Engineer: The target is a DUF4351 domain-containing protein from Oscillatoriophycideae, possibly a single domain of it: MEFLSTMEELAIERGEKIGLERGAKETYRQNILDLLERRFNSFPETLVKAVNKIDDLALLKQLLLETITVSSVSEFEELIKEDSFLEN

The starting binder is a nanobody: DVQLVESGGGLVQAGGSLRLSCAASGFPLGGYLMYWGRQAPGKGREWVSGIQPVSGRTAYASSVKGRFTISRDNAKNTLYLQMNNLKPEDTALYYCVKKPRGSDSRSKFNDEFFYWGQGTQVTVSS

Computed backbone of the complex, before any changes:
Amino acid sequence: MEFLSTMEELAIERGEKIGLERGAKETYRQNILDLLERRFNSFPETLVKAVNKIDDLALLKQLLLETITVSSVSEFEELIKEDSFLEN
Amino acid sequence: DVQLVESGGGLVQAGGSLRLSCAASGFPLGGYLMYWGRQAPGKGREWVSGIQPVSGRTAYASSVKGRFTISRDNAKNTLYLQMNNLKPEDTALYYCVKKPRGSDSRSKFNDEFFYWGQGTQVTVSS
Repeated sequence: MEFLSTMEELAIERGEKIGLERGAKETYRQNILDLLERRFNSFPETLVKAVNKIDDLALLKQLLLETITVSSVSEFEELIKEDSFLEN
Repeated sequence: DVQLVESGGGLVQAGGSLRLSCAASGFPLGGYLMYWGRQAPGKGREWVSGIQPVSGRTAYASSVKGRFTISRDNAKNTLYLQMNNLKPEDTALYYCVKKPRGSDSRSKFNDEFFYWGQGTQVTVSS
């Protein structure tokens, strides 16, 4: 009984952490796109899809800061696109 | 300013393991193509492994595939190389390398335009 209650409490805490992290990621994704739109007015749909695929919260936070410093949407895209020279 | 500081090298017996770290500053590590390179005594620089910006997709030189694992921690802005089952031929100075961004940065492993750390020495004894 007490062991089972403890497992239930851990499961609830994990679910709350997952939900909060998911919400934070979604918020950062939207903020990135909103800031790019405000600074540059438009950007390609491929950028929206690329930003929405990012699933690392720390990276999303870093990229949000980059939206302030980049000179163009193309410069921002270079931060997130795959490079053809991965292999030598 | 871009800085790359490698650590974790040392002397290890064949079959042993080491974990290299590269502390990056001045840029978001996860937004750039990053490499590990190495230079053995009397030889040119050799590409070892790479990790894509954002996606984190990885690739390895055939000589290290299955033994080495590149990874990163974006929260710590740090790149790693886990080296297992080390061999004497892995003896080299290991470098963390940042590929510059831009549409014209299509060069393969090229030290003229790339940012290199100071390196960390790995010595594998038989």

Where do they meet?

Analyst: The site spans a helical patch around the target's Leu59, Leu63, Leu79 and Ile80, and an acidic tail containing Glu82, Asp83, Phe85 and Leu86. The nanobody's CDR1 and CDR2 reach both parts, while CDR3 and framework residues add further contacts. Numbering is sequential along each chain. All structures and binding effects here are computed, not measured.

Engineer: With that nanobody as the template, what does Q52E do?

Analyst: Predicted affinity is much lower. The binder's Gln52, in CDR2, lies against the target's Glu82, Asp83 and Leu86 and hydrogen-bonds to the Asp83 backbone. The mutant has no reliable placement, but glutamate plausibly fails because it loses the amide donor and brings negative charge among acids.

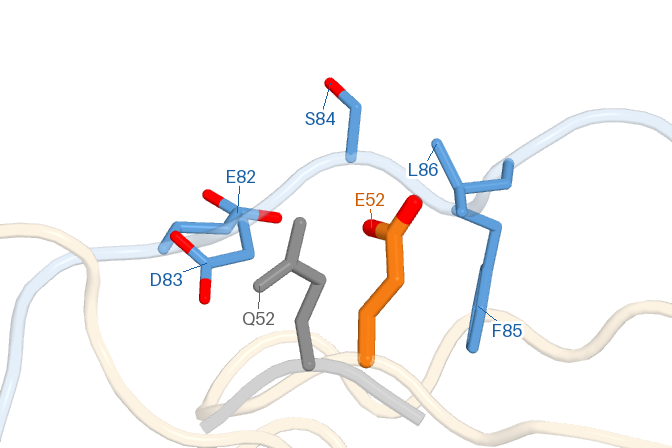
Q52E beside target residues Glu82 to Leu86, with the old side chain gray, the new one orange and the target's residues blue. The close-ups each come from a single predicted structure, whose polar contacts are dashed; some don't hold up in repeat predictions, and the text doesn't count them.

Engineer: And S55F+K99G+S105T+S107P?

Analyst: It is far inferior by the score, with no dependable binding geometry. It removes the hydrogen bond from CDR2's Ser55 to the target's Glu82 and the salt bridge from CDR3's Lys99 to Asp83. The other two serines, in CDR3, only graze Phe85. No single replacement can be blamed.

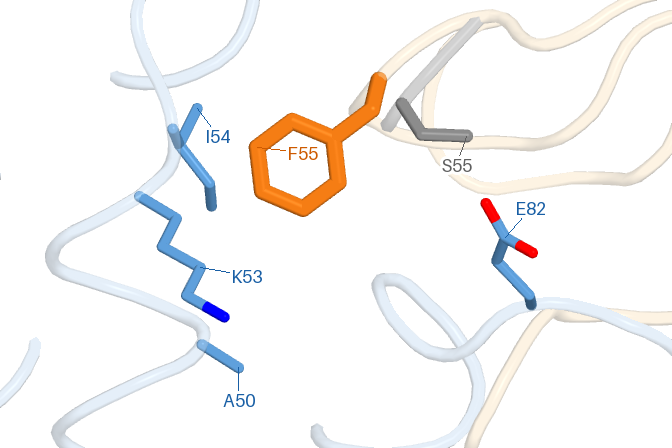
S55F, laid onto the template's pose, near the target's Ala50, Lys53, Ile54 and Glu82.

Engineer: What about S55T alone?

Analyst: It is predicted to bind much worse. Threonine keeps a hydroxyl that could reach the target's Glu82, yet the model cannot place the mutant with confidence. Its extra methyl may disturb the turn or the hydrogen bond's geometry.

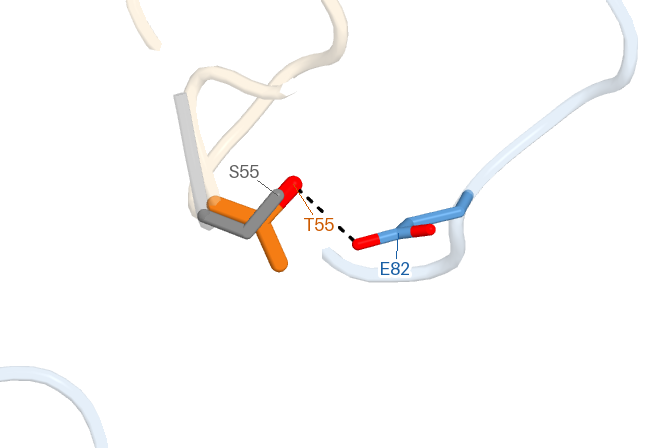
S55T next to the target's Glu82.

Engineer: How does L33N fare?

Analyst: It is predicted to destabilize the complex, and its docking is uncertain. Leu33, in the binder's CDR1, rests against the target's Asp83 and Leu86. A polar amide is probably a poor substitute for that nonpolar surface.

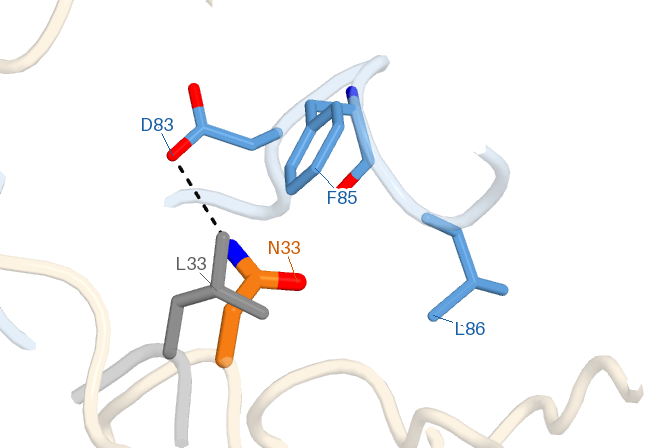
L33N with the target's Asp83, Phe85 and Leu86.

Engineer: What happens with S105V?

Analyst: Predicted affinity is lower. The binder's Ser105 only brushes the target's Phe85, and the mutant yields no trustworthy arrangement, so the contacts do not explain this.

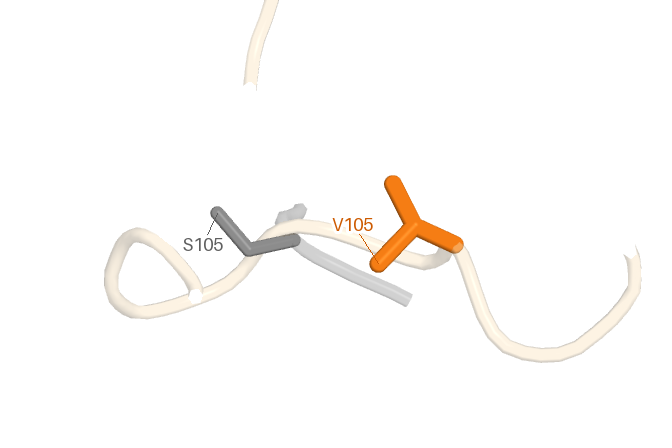
S105V, laid onto the template's pose, with no target residue close enough to draw.

Engineer: And I51E, in CDR2?

Analyst: It is far inferior by the score and has no settled position on the target. The binder's Ile51 hardly meets the target's Leu86. This position usually faces into a nanobody's core, so a charge here may upset the loop's support.

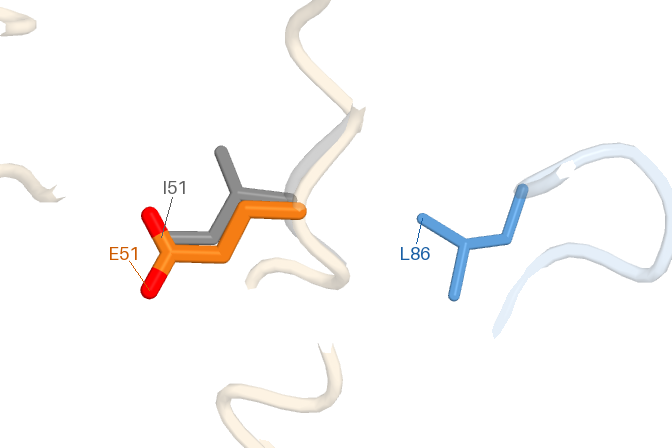
I51E, laid onto the template's pose, near the target's Leu86.

Engineer: What comes of P28Y+L33I+R57G+F109W?

Analyst: The mutant is predicted to bind much worse, with no credible placement. In the template, Pro28 meets the target's Gln62 and Glu66, Leu33 meets Asp83 and Leu86, Arg57 forms a salt bridge with Glu82, and Phe109 holds Asn88. Glycine cannot keep that bridge, but all three CDRs change, so the cause is unresolved.

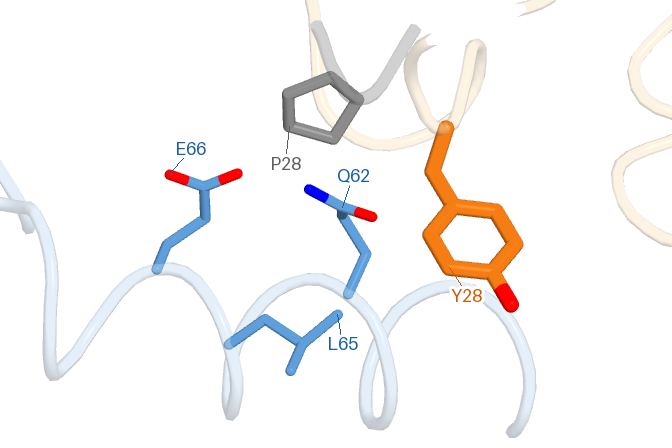
P28Y near the target's Gln62, Leu65 and Glu66.

Engineer: How about S55Y?

Analyst: It is inferior by the score, again without a reliable complex. Tyrosine carries its hydroxyl well beyond where serine's meets the target's Glu82. Since threonine fares even worse, size alone is no explanation; the site may favor serine's particular geometry.

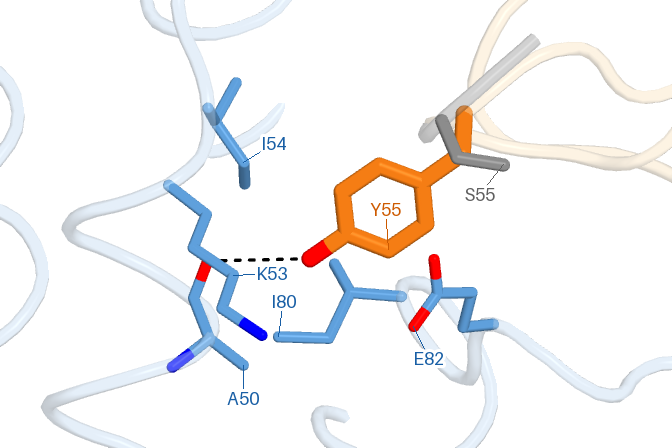
S55Y among the target's Ala50, Lys53, Ile54, Ile80 and Glu82.

Engineer: What does R57Q+A59S+R106K+S107A give?

Analyst: Lower predicted affinity, and an uncertain binding mode. The binder loses the charge that pairs Arg57 with the target's Glu82, and Ala59, against Leu86 and Glu87, turns polar. Arg106 and Ser107 lie by Phe85. Either CDR2 replacement could be costly, though neither is isolated.

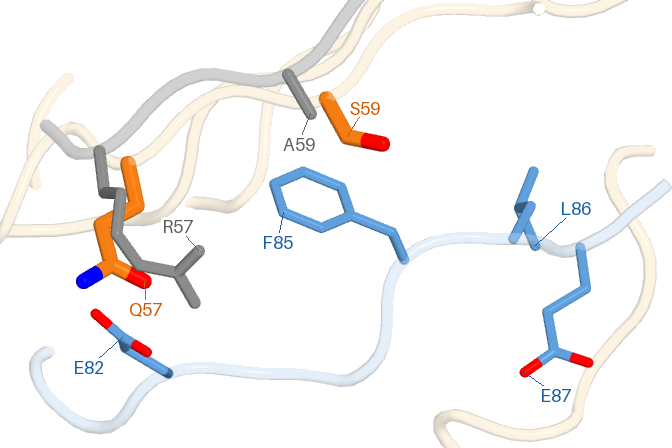
A59S and R57Q with the target's Glu82, Phe85, Leu86 and Glu87.

Engineer: And G31W, in CDR1?

Analyst: It is predicted to destabilize the complex. The binder's Gly31 sits just at the edge of contact with the target's Leu59, Glu78 and Leu79. The mutant's position is poorly defined; perhaps the rigid indole is too large for the gap.

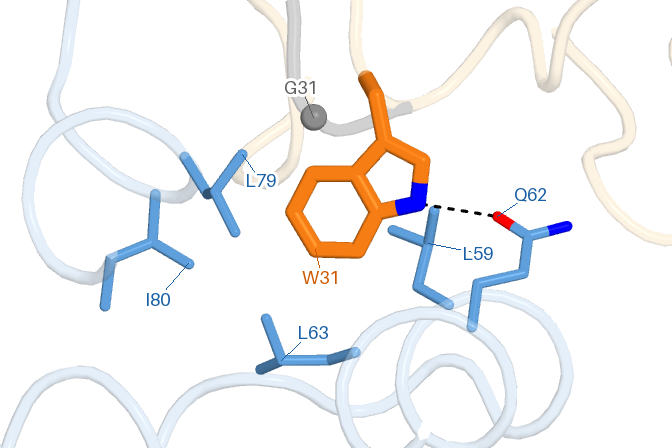
G31W facing the target's Leu59, Gln62, Leu63, Leu79 and Ile80.

Engineer: What about G31L+L33V+V54I+D104R?

Analyst: It is predicted to bind much better and becomes the template. The new Leu31 reaches the target's Leu63 and Glu66. The binder's Ile54 keeps valine's contacts with the target's Ile54 and Ile80, and trades Leu59 for Leu63. Val33 retains Asp83 but releases Leu86. Arg104 makes no lasting contact, though its charge may suit an acidic target.

Elsewhere, the binder's Lys99 gains a hydrogen bond to the Phe85 backbone, while Pro28 leaves Glu66, Tyr32 leaves Leu79, and Asn74 loses its backbone bond to Gln62. Covering Leu63 with aliphatic side chains is a plausible source of the gain, but the credit belongs to the set.

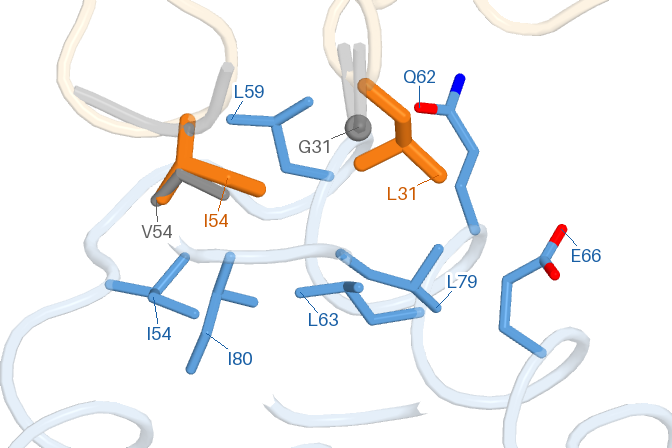
V54I and G31L against the target patch that includes Ile54, Leu59, Leu63, Glu66 and Ile80.

Engineer: On this template, what does R101P do?

Analyst: Predicted affinity is lower. Arg101, in CDR3, leans on the target's Leu79, whereas proline holds no stable contact. Losing the long side chain and its positive charge probably matters, and proline may also constrain the loop.

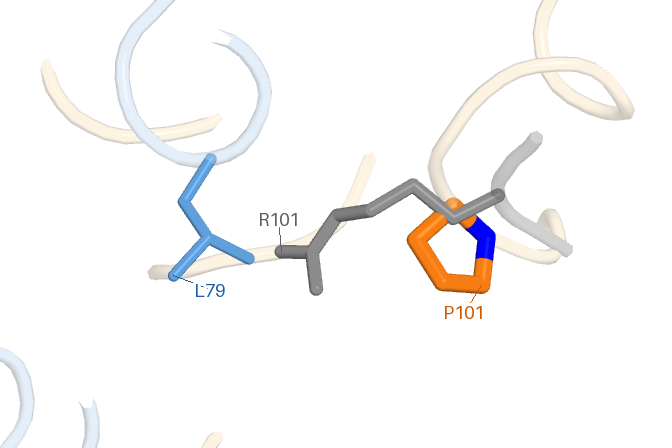
R101P beside the target's Leu79.

Engineer: And L31D+V33I+P53R+R106K?

Analyst: It is far inferior by the score, with no convincing placement. Aspartate puts a negative charge where the binder's Leu31 meets the target's Leu63 and Glu66, an apparent mismatch with both. That remains a suspicion, because Val33 by Asp83, Pro53 near Lys81 and Arg106 on Phe85 change too.

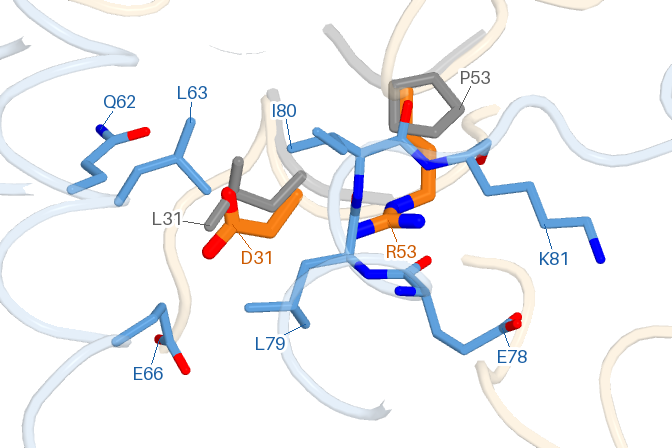
P53R and L31D, laid onto the template's pose, near target residues including Leu63, Glu66 and Lys81.

Engineer: How does Y35R+I54L+S55A+S105N compare?

Analyst: It is predicted to bind worse. The binder's Arg35 keeps tyrosine's hydrogen bond to the target's Phe85 backbone but loses Leu86. Leu54 touches Leu59 instead of Leu63, Ala55 cannot bond to Glu82, and Asn105 loses serine's faint contacts. Lys99 also gives up its bond to Phe85. Several losses may add up.

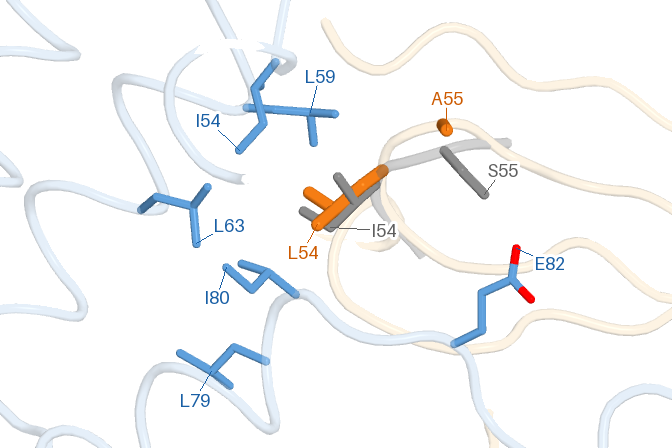
I54L and S55A with the target's Ile54, Leu59, Leu63, Leu79, Ile80 and Glu82.

Engineer: What happens with P53D, in CDR2?

Analyst: It is predicted to stabilize the complex and is carried forward as the template. The binder's Pro53 scarcely reaches the target's Lys81, while aspartate lies against Glu82 and Asp83 and hydrogen-bonds to the Asp83 backbone.

The binder also shifts: Leu31 gains Leu59, and Val33 and Tyr35 settle against Phe85. Val33 and Gln52 lose side-by-side contact with Asp83, and Tyr35 loses its bond to the Phe85 backbone. Charge pairing cannot explain an acid helping among acids, so the new bond or relief from proline's rigidity seems likelier.

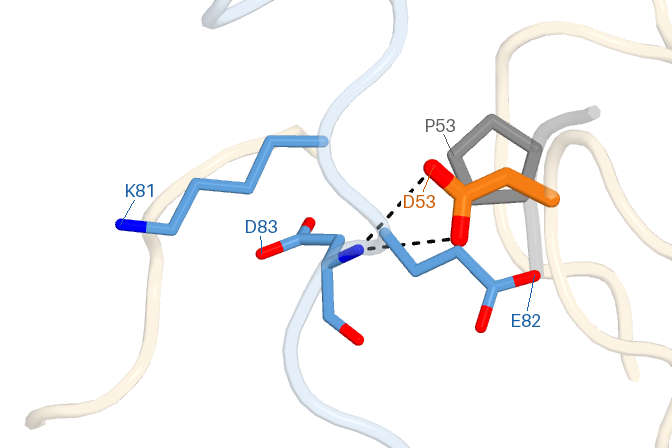
P53D with the target's Lys81, Glu82 and Asp83.

Engineer: And D53K at the same position?

Analyst: It is superior by the score and becomes the template. The binder's Lys53 still touches the target's Asp83, but now hydrogen-bonds to the backbone of Glu78, Leu79 and Lys81. Carbonyls at the end of a helix are natural partners for an ammonium group, which probably explains the advantage over aspartate.

The binder's Arg57 regains its salt bridge with Glu82, its Ile54 meets the target's Ile54 again, and Asn74 touches Leu59. Leu31 lets go of Leu59, and binder residues 54 and 55 lose contacts with Glu82.

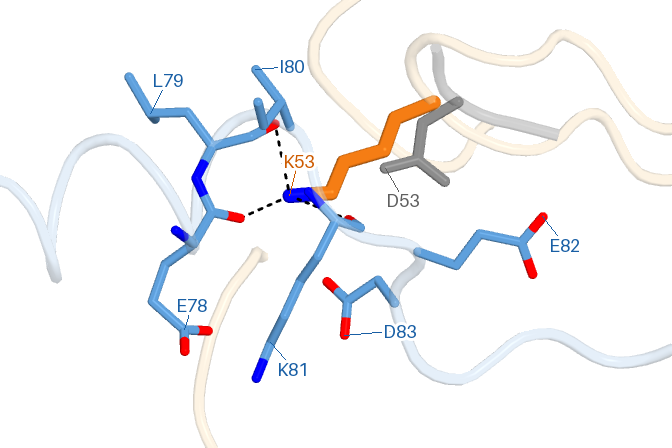
D53K beside target residues Glu78 to Asp83.

Engineer: What does Y35F+Q52L+I54W+S107M do?

Analyst: Predicted affinity is much lower. The binder's Phe35 and Leu52 stay against the tail but lose the hydrogen bonds to the target's Leu86 and Asp83 backbone, respectively. Trp54 spreads over the helical patch and bonds to Leu79, Ile80 and Glu82. Met107 makes a backbone bond with Glu87, and Lys53 gains links to Glu82 and Asp83. However, Leu31 loses Leu63, and framework Trp47 loses Glu87 and Asn88. The new contacts apparently fail to compensate.

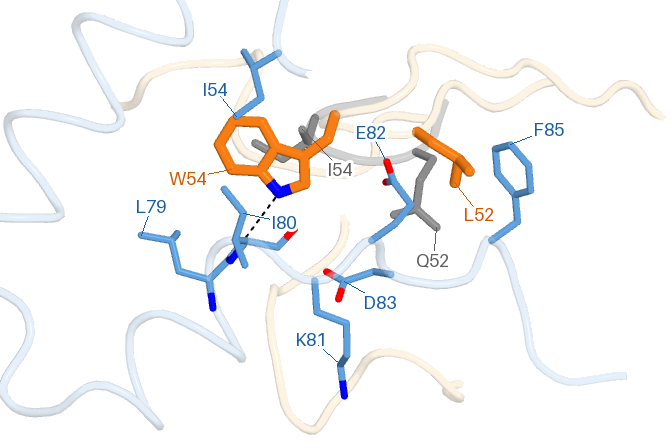
I54W and Q52L with the target's Ile54, Leu79 to Asp83, and Phe85.

Engineer: And I54W alone?

Analyst: It is predicted to bind much worse, so this replacement suffices for a large loss. Tryptophan keeps isoleucine's contacts with the target's Ile54, Leu63 and Ile80, adds Leu59 and Leu79, and bonds to the Leu79 backbone. The binder's Lys53 also gains Glu82, but Leu31 again loses Leu63. The ring may crowd out its neighbor, so more contacts need not mean a better fit.

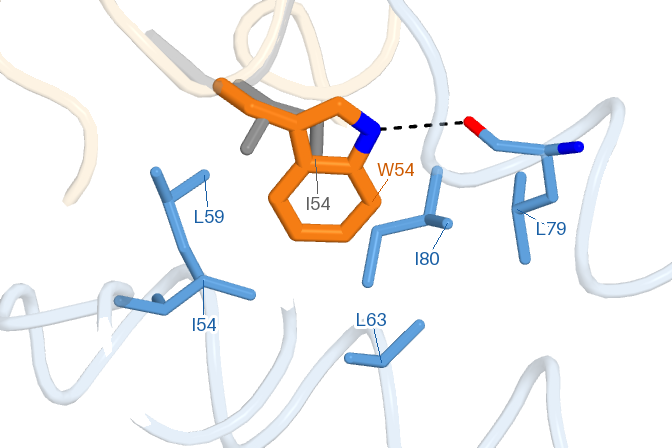
I54W among the target's Ile54, Leu59, Leu63, Leu79 and Ile80.

Engineer: What about Y35D+I54F+G102R+S107Q?

Analyst: It is inferior by the score. The binder's Phe54 adds the target's Leu79, but Leu31 loses Leu63, as with tryptophan. Asp35 keeps Leu86 and its backbone bond while losing Phe85. Arg102 only skims Glu78, and Gln107 has no persistent partner. Val33, Trp47 and Val97 gain tail contacts, but Trp47 loses Asn88 and Lys53 loses Asp83. Aromatic crowding fits the result without being isolated.

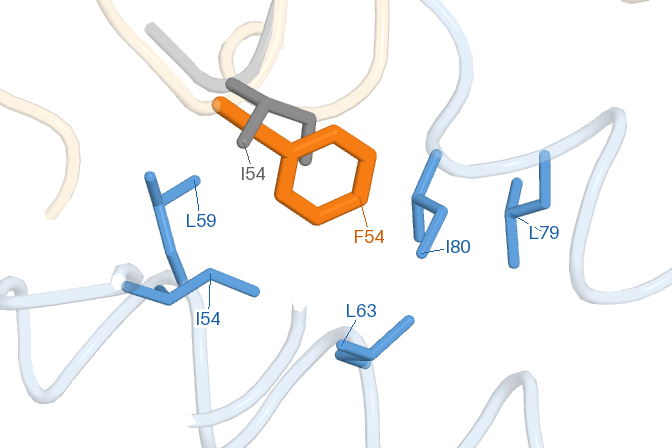
I54F among the target's Ile54, Leu59, Leu63, Leu79 and Ile80.

Engineer: Which design comes out best overall?

Analyst: The one carrying G31L+L33V+P53K+V54I+D104R. It is predicted to bind much better than the start, with a confidently modelled interface. Its sequence is: DVQLVESGGGLVQAGGSLRLSCAASGFPLGLYVMYWGRQAPGKGREWVSGIQKISGRTAYASSVKGRFTISRDNAKNTLYLQMNNLKPEDTALYYCVKKPRGSRSRSKFNDEFFYWGQGTQVTVSS

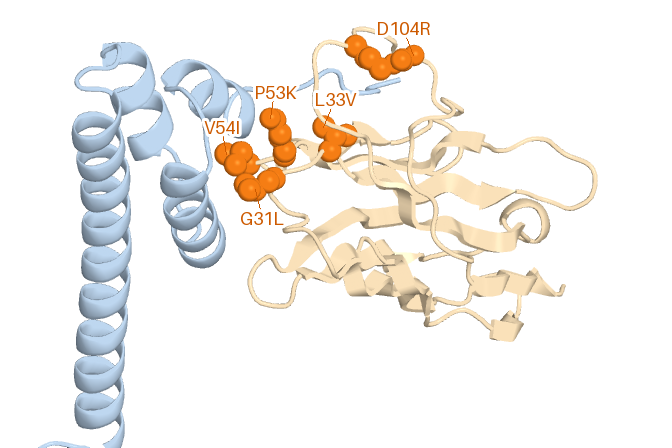
The whole final complex, with the target pale blue, the binder pale orange and side chains that differ from the start as orange spheres.

Engineer: So what does this target want from a binder?

Analyst: The predictions favor medium-sized aliphatic side chains on the helical patch: the binder's Leu31 and Ile54 share the target's Leu63, although they arrive as part of a set. They favor lysine at binder position 53, bonding to the backbone where the helix ends. Along the acidic tail, they favor hydrogen-bond donors and positive charge, supplied by the binder's Gln52, Arg57 and Lys99, with its Val33, Tyr35 and Trp47 covering the target's Phe85 and Leu86. Arg101 is worth keeping against the target's Leu79, and no replacement tried for the binder's Ser55 appears in an improved mutant.

On the binder, the predictions argue against tryptophan at 31 or 54, glutamate at 51 or 52, asparagine at 33, proline at 101 and valine at 105. Above all, they suggest avoiding bulk that gains its own contacts by displacing a well-placed neighbor.